# Designing a minibinder for a Lactobacillus reductase

The target is a reductase from Lactobacillus, or possibly one domain of it. Its binding site spans strands, loops and flanking helices, mixing hydrophobic patches with charged side chains.

Target sequence: MLVPYKKDYEKVAMGLLSYLPDFKNLQNLKEEMQLYAEDPANHLYLYRDEDQNIVGLAGCETGAGCLVLRYLSLAPGFRDDEHFSEIMRELAQEAGKQKVMTVPEYTYLMKYLNNDE

The starting minibinder has 83 residues and meets this site mainly through four strands.

Starting sequence: MKLNVSKAKSFKEAREIIAKFLEKELGIPAEDVLSEDAEVFIAKLRYRDGKEYTLVGVYVKGKYIEVLVDENGEVIEVVLVDI

Structure prediction before any mutation:
């Protein structure tokens, strides 16, 4: 289940982001966390499993009628069709009337937007 | 290869430029991209290199096509996915 990021989870969010190539650099990581705190166009969502453990996150940017998935970090056991489908459908719910897009490395996830039938 | 959507004076003109590009490069009929059943979106993103990129997304006939374009109009990546 995707839930909006809250400041209380900053340490966990930074930990999950730090596994992504762009955020092996600590300065990049600090700047990204600042964007999620201060910029209304940048949204961080946390992915919780059935036991309410935070097992991933999605960093998104909105603009021009779009919600763009920029960063996805998932624990290894959560990188399958079931979890991708839940994440992408819930991102579409968060987008509302906006259209979901991804950066190119995540474009393979677009198939999950309408693929539950 | 080039995709110069920044030269467009309107979204309609940008969509025509994109449709011609997709027809030339992927063989997708331009009329399908221009159809009211297709959707075209353009987003601007700042990457960690400090540069601004243009991301083009097209939903057309059960496909999603994505084109990433740099500040100079050079196409960095084209991806097509069945949806």
């Amino acid at each position: 289940m995707l839930v909006p990021y809250k400041k209380d989870y900053e340490k966990v969010a930074m930990g999950l982001l730090s596994y992504l190539p762009d955020f092996k650099n600590l300065q990049n990581l600090k700047e990204e966390m600042q964007l999620y705190a201060e910029d209304p166009a940048n949204h961080l969502y946390l992915y919780r499993d059935e036991d309410q453990n935070i097992v991933g996150l999605a960093g998104c940017e909105t603009g021009a009628g779009c919600l763009v998935l920029r960063y996805l970090s998932l624990a290894p056991g959560f990188r399958d069709d079931e979890h991708f489908s839940e994440i992408m459908r819930e991102l579409a719910q968060e987008a509302g009337k906006q259209k979901v897009m991804t950066v190119p490395e995540y474009t393979y996830l677009m198939k999950y937007l309408n693929n539950d039938e | 290869m080039k995709l110069n959507v920044s030269k467009a004076k309107s979204f309609k003109e940008a969509r025509e430029i994109i449709a011609k590009f997709l027809e030339k490069e992927l063989g997708i009929p331009a009329e399908d991209v221009l159809s009211e059943d297709a959707e075209v979106f353009i987003a601007k993103l700042r990457y960690r290199d400090g540069k601004e990129y243009t991301l083009v997304g097209v939903y057309v006939k059960g496909k999603y096509i994505e084109v990433l374009v740099d500040e100079n109009g050079e196409v960095i990546e084209v991806v097509l996915v069945d949806i």

All structures and binding effects here are computed, and experiments would be needed to confirm them. Each variant is made from, and compared with, the incumbent, the best design so far. Mutated residues always belong to the binder, and the partners they touch belong to the target.

## Across the binder's sheet

Problem: L55 rests on target M101, and E77 on target P104. Rate L55Q+E77A as a change to binding.

Solution: Very harmful, the prediction says, with no reliable bound arrangement. Polar glutamine may suit the methionine poorly, though shortening residue 77 could also matter.

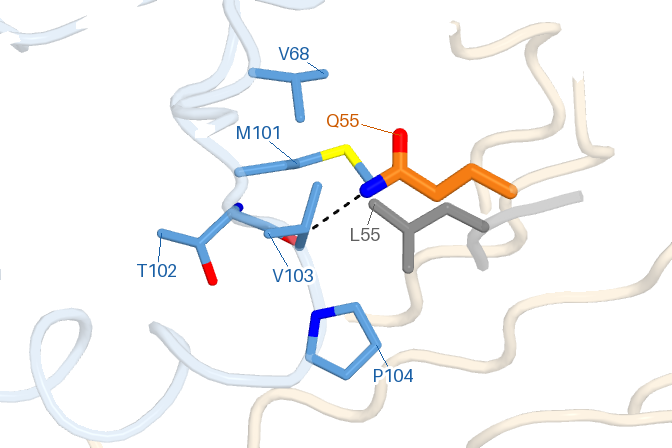
L55Q near target V68, M101 and P104, with the old side chain gray, the new one orange and target residues blue. Throughout, dashed lines are the polar contacts of just the one model drawn; some don't hold up in repeat predictions, and the text doesn't count them.

Problem: K44 grazes target E61, L45 touches V68, and I83 touches M110. R48 lies against target D22 and F23 and forms salt bridges with E31 and E32. Is K44A+L45F+R48E+I83A deleterious to binding?

Solution: Yes, it is predicted to be severely so, and no convincing complex emerges. One plausible cause is repulsion between the new glutamate and the target's acidic helix.

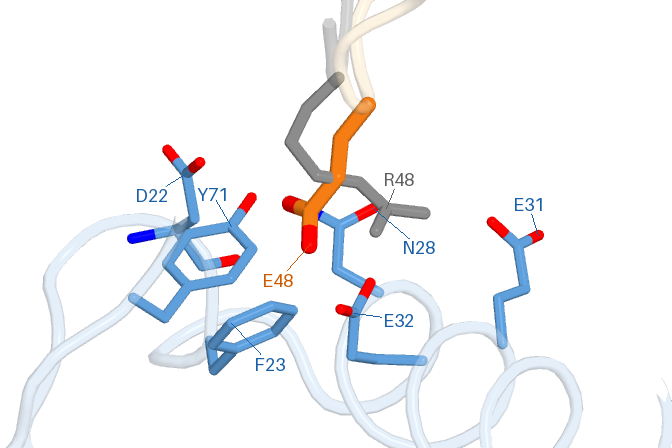
R48E, overlaid on the incumbent's pose, near target F23, E31 and E32.

Problem: E66 hydrogen-bonds to target T107, which V79 also touches. How does E66H+V79Y look for binding?

Solution: Poor; predicted binding deteriorates sharply, and the binder's placement is uncertain. Two rings may overcrowd the threonine.

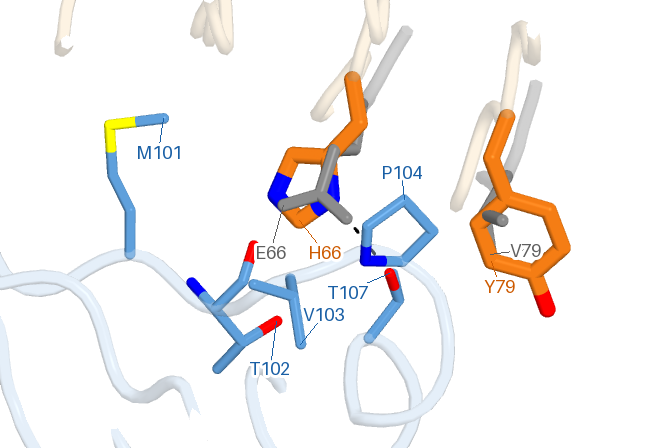
E66H+V79Y beside target P104 and T107.

Problem: E39 forms a salt bridge with target K99, L45 touches V68, and L68 touches P104. Y47 brushes target R70, V103 and P104. Classify binding after E39Y+L45D+Y47D+L68F as increased, decreased or unchanged.

Solution: Greatly decreased in the prediction, with no settled complex. Burying aspartate against the target's valine is probably costly, although any of these mutations could contribute.

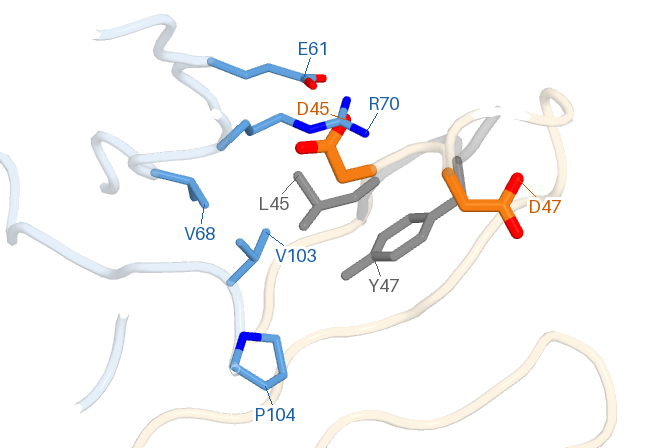
L45D+Y47D, overlaid on the incumbent's pose, near target E61, V68 and R70.

Problem: E39 pairs with target K99, and L45 sits against target V68. Would E39D+L45Y be worth keeping?

Solution: No, computed binding declines. D39 keeps the salt bridge, but Y45 only grazes target R70, and binder R46 loses its backbone hydrogen bond to that arginine. Tyrosine may be too bulky for the first strand to seat properly.

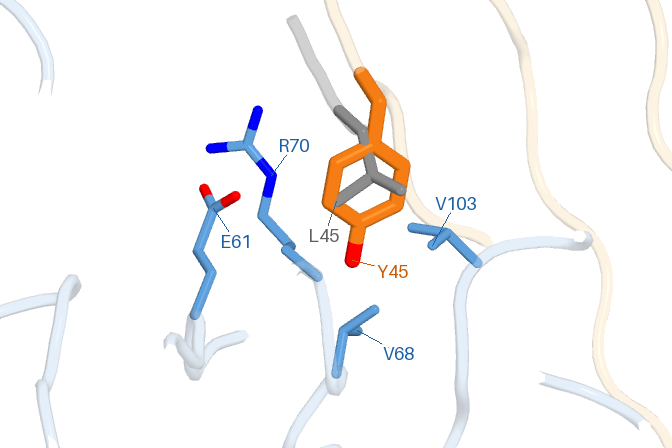
L45Y among target E61, V68 and R70.

## Around the target's methionines and threonines

Problem: Y64 lies against target T107 and M110, and E77 against target P104. Rate Y64W+E77K as a change to binding.

Solution: Highly beneficial, by prediction, and this variant becomes the incumbent. W64 contacts target K99, M101 and M110, while K77 stays on P104. Binder R46 gains a backbone hydrogen bond to target E61, although binder E39 loses its salt bridge. The broad indole probably covers the methionines and the lysine's hydrocarbon stem well, but its contribution cannot be separated from that of E77K.

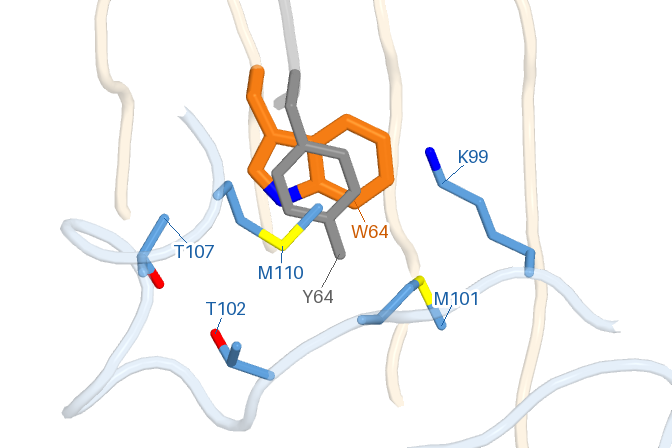
Y64W beside target K99, M101 and M110.

Problem: R46 bonds through its backbone to target E61 and R70, and E66 bonds to T107. V79 touches target P104 and T107, while L80 has no steady partner. Is R46K+E66D+V79A+L80M deleterious to binding?

Solution: No; it is predicted to be advantageous, and all four mutations pass into the new incumbent. D66 hydrogen-bonds to target T102 and T107, K46 and A79 keep the earlier contacts, and M80 brushes T107. Binder V81 now reaches target Y108 and K111. Shorter side chains at 66 and 79 may let the sheet settle closer.

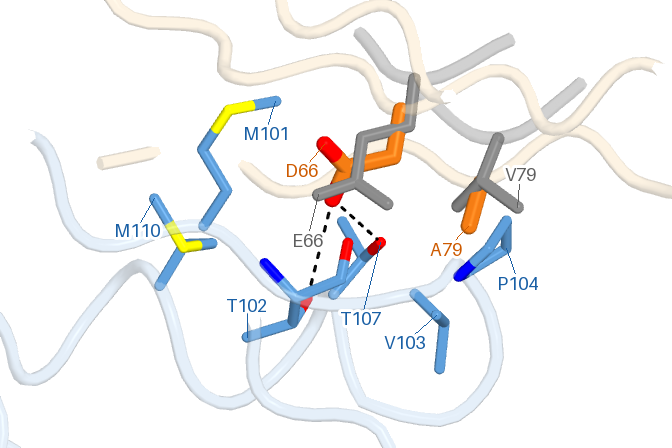
E66D+V79A near target T102, P104 and T107.

Problem: The K46 backbone bonds to target E61 and R70, and W64 covers K99 and M110. A79 touches target P104 and T107, and M80 brushes T107. How does K46R+W64Y+A79V+M80L look for binding?

Solution: Poor; modelled binding falls steeply. Y64 bonds to the backbone of target T102 but leaves K99, R46 loses its bond to E61, and L80 has no steady contact. V79 keeps alanine's partners. The loss suggests that D66 and K77, both still present, do not alone account for the earlier gains.

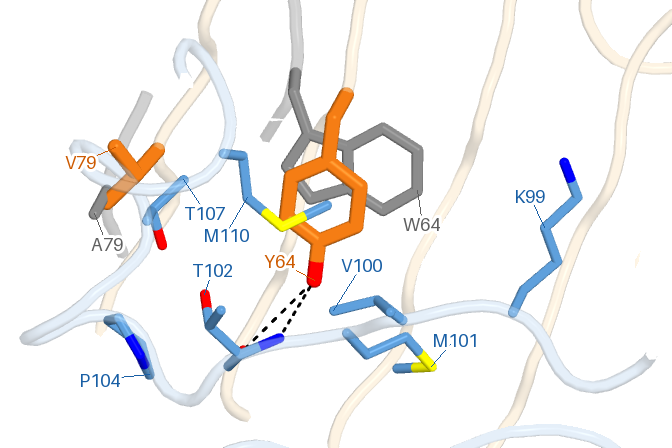
W64Y+A79V near target K99, T102, T107 and M110.

## The first strand, its loop and their neighbours

Problem: Y47 rests on target R70. R48 touches target N28 and E31, forms a salt bridge with E32 and hydrogen-bonds to Y71. Classify binding after Y47E+R48N as increased, decreased or unchanged.

Solution: Decreased, as computed. E47 gains a salt bridge with target R70, but N48 makes only a hydrogen bond to E32. The new charge pair apparently cannot replace the ring's packing and arginine's reach.

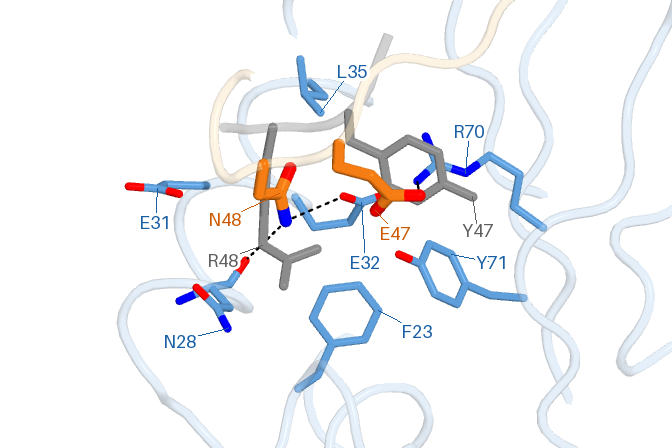
Y47E+R48N near target E32, R70 and Y71.

Problem: I42 skims target A64, and D82 skims K111. L45 contacts target E61 and V68, and W64 covers K99 and M110. Would I42L+L45F+W64D+D82F be worth keeping?

Solution: No, predicted binding drops heavily, leaving no dependable pose. Aspartate likely strips hydrophobic cover from target M110, and phenylalanine at 45 may crowd the first strand.

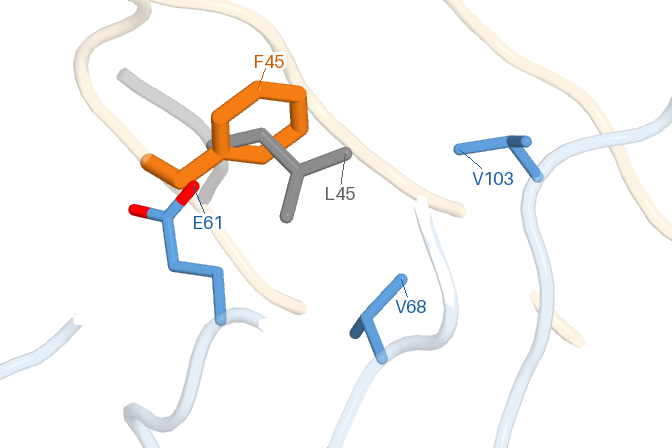
L45F, overlaid on the incumbent's pose, near target E61, V68 and V103.

Problem: L55 touches target V68 and M101, and W64 touches K99 and M110. Rate L55D+W64T as a change to binding.

Solution: Harmful, the prediction suggests. D55 retains only target M101, and T64 only M110, while binder D66 loses its threonine hydrogen bonds. Smaller, more polar residues probably cover this greasy surface less well.

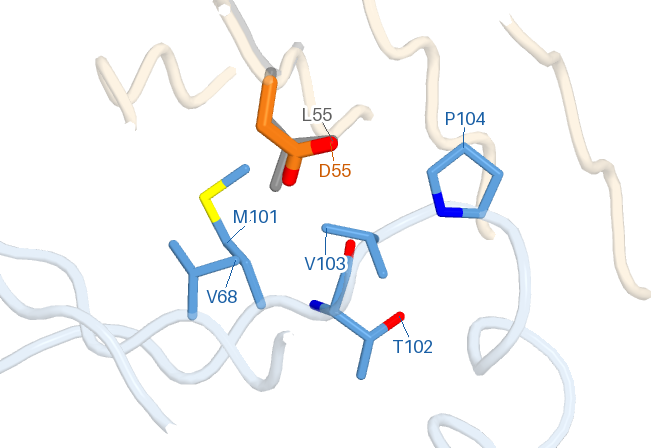
L55D beside target V68 and M101.

Problem: Y59 has no steady partner, and W64 covers target K99 and M110. D66 bonds to target T102 and T107, and A79 touches P104 and T107. Is Y59G+W64Q+D66N+A79G deleterious to binding?

Solution: Yes, it is expected to be. N66 keeps the threonine bonds, but Q64 loses target K99, G79 makes only glancing contact, and binder K46 and Y47 lose their hold on target R70. Reduced packing is a likely cause, and the glycines may also loosen the sheet.

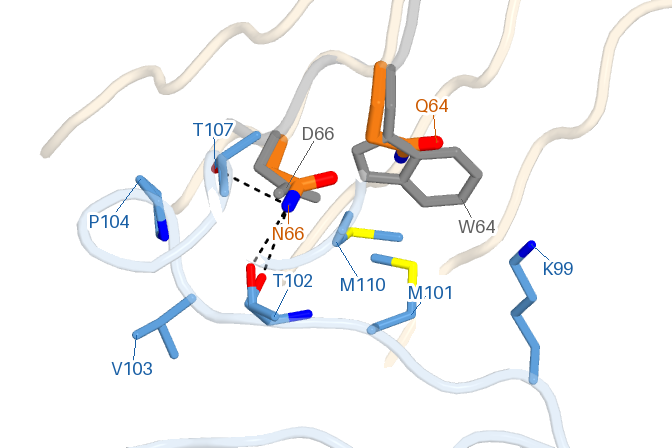
W64Q+D66N near target T102, T107 and M110.

Problem: L55 contacts target V68 and M101, and K77 contacts P104. How does L55P+K77R look for binding?

Solution: Unremarkable, with predicted binding about unchanged, so the incumbent stays. P55 keeps target V68, R77 adds E105, and binder A43 picks up target M101. These gains may offset lost hydrogen bonds to target R70 and Y71. Proline usually disturbs strands, and the contacts do not explain its tolerance here.

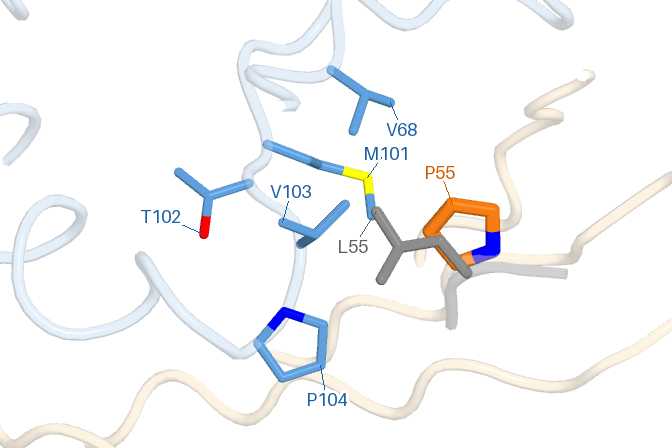
L55P beside target V68 and M101.

Problem: F41 lies on target K99 and M101, while R48 engages target N28, E31, E32 and Y71. Classify binding after F41Y+R48S as increased, decreased or unchanged.

Solution: Decreased, in the model. Y41 keeps its partners and adds target C66. S48 touches E31 and hydrogen-bonds to E32, but the salt bridge and the Y71 bond are gone. This again suggests that the acidic helix prefers a long, positive side chain.

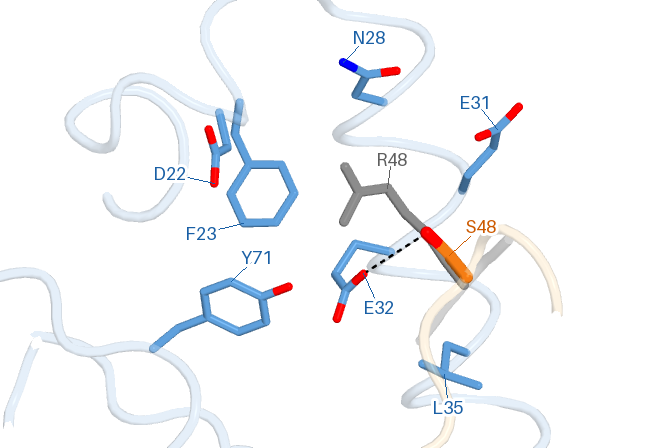
R48S near target E31, E32 and Y71.

## The centre of the interface

Problem: A30 has no steady target contact, and the K46 backbone bonds to target E61 and R70. W64 covers target K99 and M110, and D66 bonds to T102 and T107. Would A30V+K46R+W64Y+D66R be worth keeping?

Solution: No, computed binding declines steeply. R66 trades the threonine side-chain bonds for one to the backbone of target T102. Y64 keeps only M110, and R46 only its E61 bond. Arginine may be too long for position 66, compounding the loss of tryptophan.

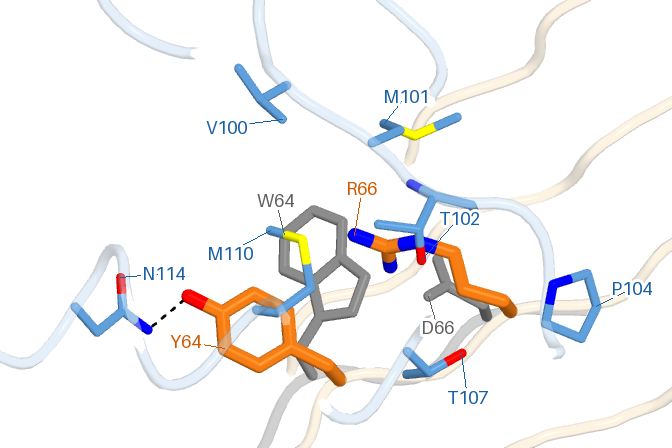
W64Y+D66R near target T102, T107 and M110.

Problem: L45 touches target E61 and V68, and L55 touches V68 and M101. V78 grazes target P104, while V81 meets T107, Y108 and K111. Rate L45F+L55F+V78L+V81I as a change to binding.

Solution: Very harmful, by prediction, with no credible docking. Every replacement is hydrophobic but larger, so overpacking is plausible, especially with two rings competing for space at target V68.

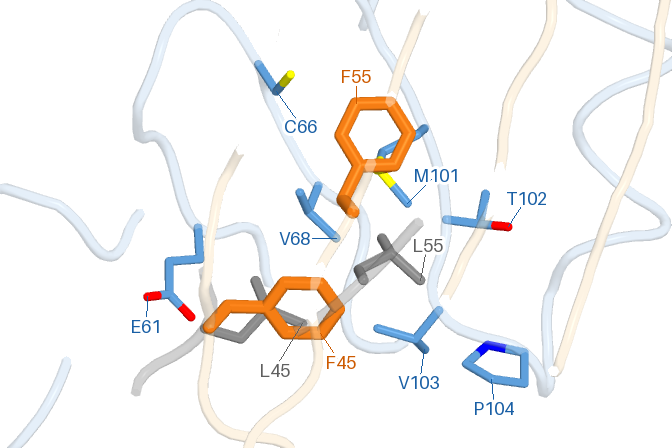
L45F+L55F around target E61, V68 and M101.

Problem: A43 touches target C66, and W64 covers K99 and M110. D66 bonds to target T102 and T107, and A79 meets P104 and T107. Is A43P+W64M+D66E+A79G deleterious to binding?

Solution: Yes, modelled binding weakens. P43 adds target V68 and M101, and E66 retains the threonine bonds, but M64 loses K99 and G79 hardly reaches its partners. Hydrophobicity alone may be insufficient at 64, though the other mutations cloud that inference.

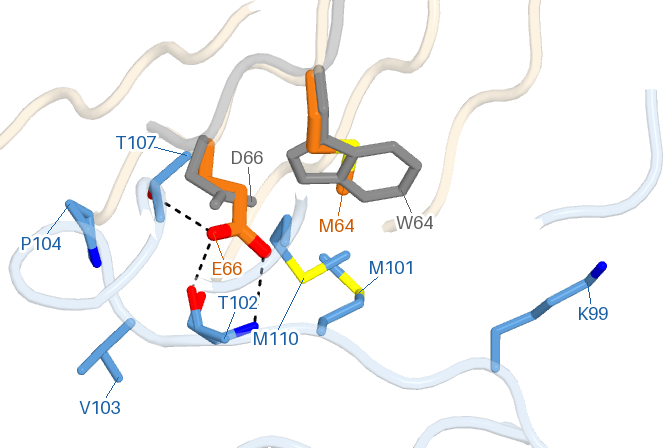
W64M+D66E near target K99, T102, T107 and M110.

Problem: The K46 backbone bonds to target E61 and R70, and D66 bonds to T102 and T107. How does K46R+D66N look for binding?

Solution: Unremarkable; predicted binding barely moves, and the incumbent stays. R46 loses the bond to target R70, while N66 keeps the threonine bonds and adds one to the T102 backbone. Hydrogen bonding therefore seems more important than negative charge at 66.

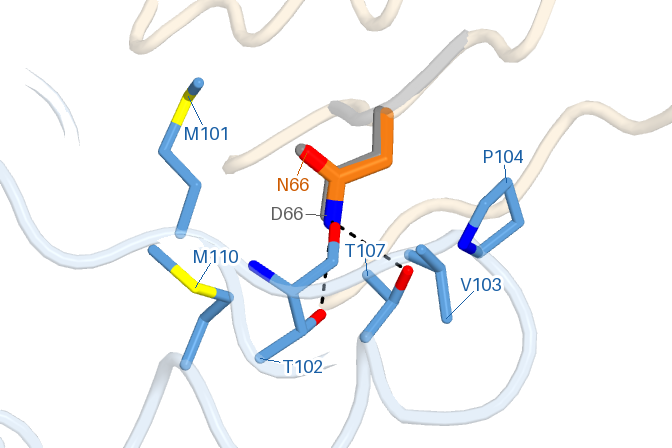
D66N beside target T102, P104 and T107.

Problem: F41 contacts target K99 and M101, and Y47 contacts R70. L55 touches target V68 and M101, and A79 touches P104 and T107. Classify binding after F41W+Y47D+L55Q+A79Q as increased, decreased or unchanged.

Solution: Sharply decreased in the prediction, with no trustworthy complex. Lost hydrophobic packing at 47 and 55 and extra bulk at 41 and 79 could all contribute.

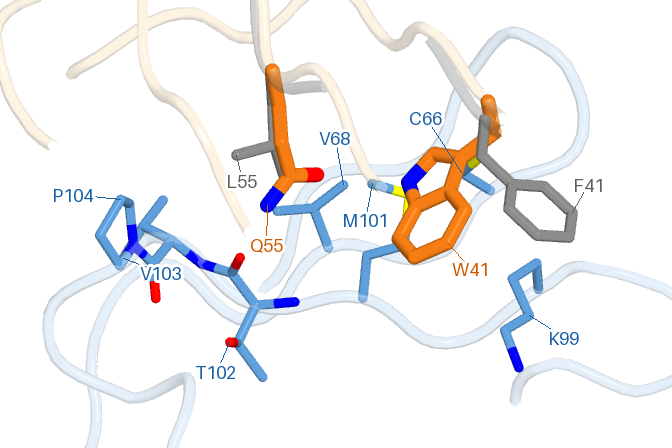
F41W+L55Q, overlaid on the incumbent's pose, near target V68, K99 and M101.

## The whole interface

The best design carries Y64W+E77K and R46K+E66D+V79A+L80M. It is predicted to bind far better than the starting design, with a confidently modelled interface.

Final sequence: MKLNVSKAKSFKEAREIIAKFLEKELGIPAEDVLSEDAEVFIAKLKYRDGKEYTLVGVYVKGKWIDVLVDENGEVIKVAMVDI

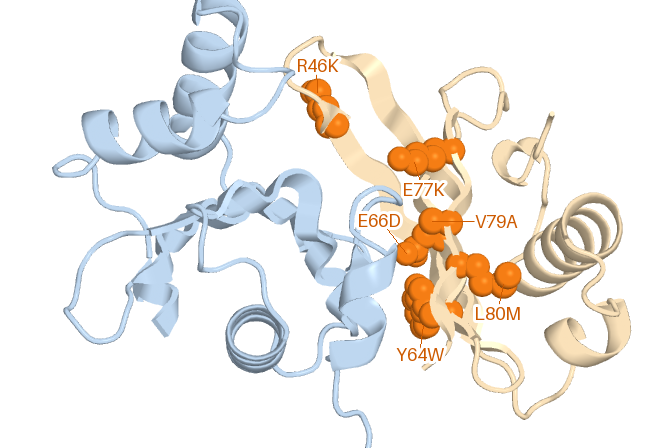
The final complex, with the target pale blue, the binder pale orange and side chains that differ from the start as orange spheres.

The predictions favor a sheet whose side chains closely match the available space, although mutations come in groups here and individual roles remain inferences. Binder position 64 appears to want tryptophan over target K99 and M110, since every variant that replaces it fares worse. Position 66 suits aspartate or asparagine, hydrogen-bonded to target T102 and T107. Nearby, alanine at 79 fits against target P104 and T107, while binder V81 reaches along the target's helix.

The predictions also favor leucine at binder position 45 against target V68, and nonpolar residues of modest size at 55. Position 46 bonds through its backbone and accepts lysine or arginine, while arginine at 48 supplies the reach and charge for target E32 and Y71. They argue against aromatic rings at 45, polar or bulky residues at 55, arginine or histidine at 66, glycine or large side chains at 79, and short or acidic residues at 48.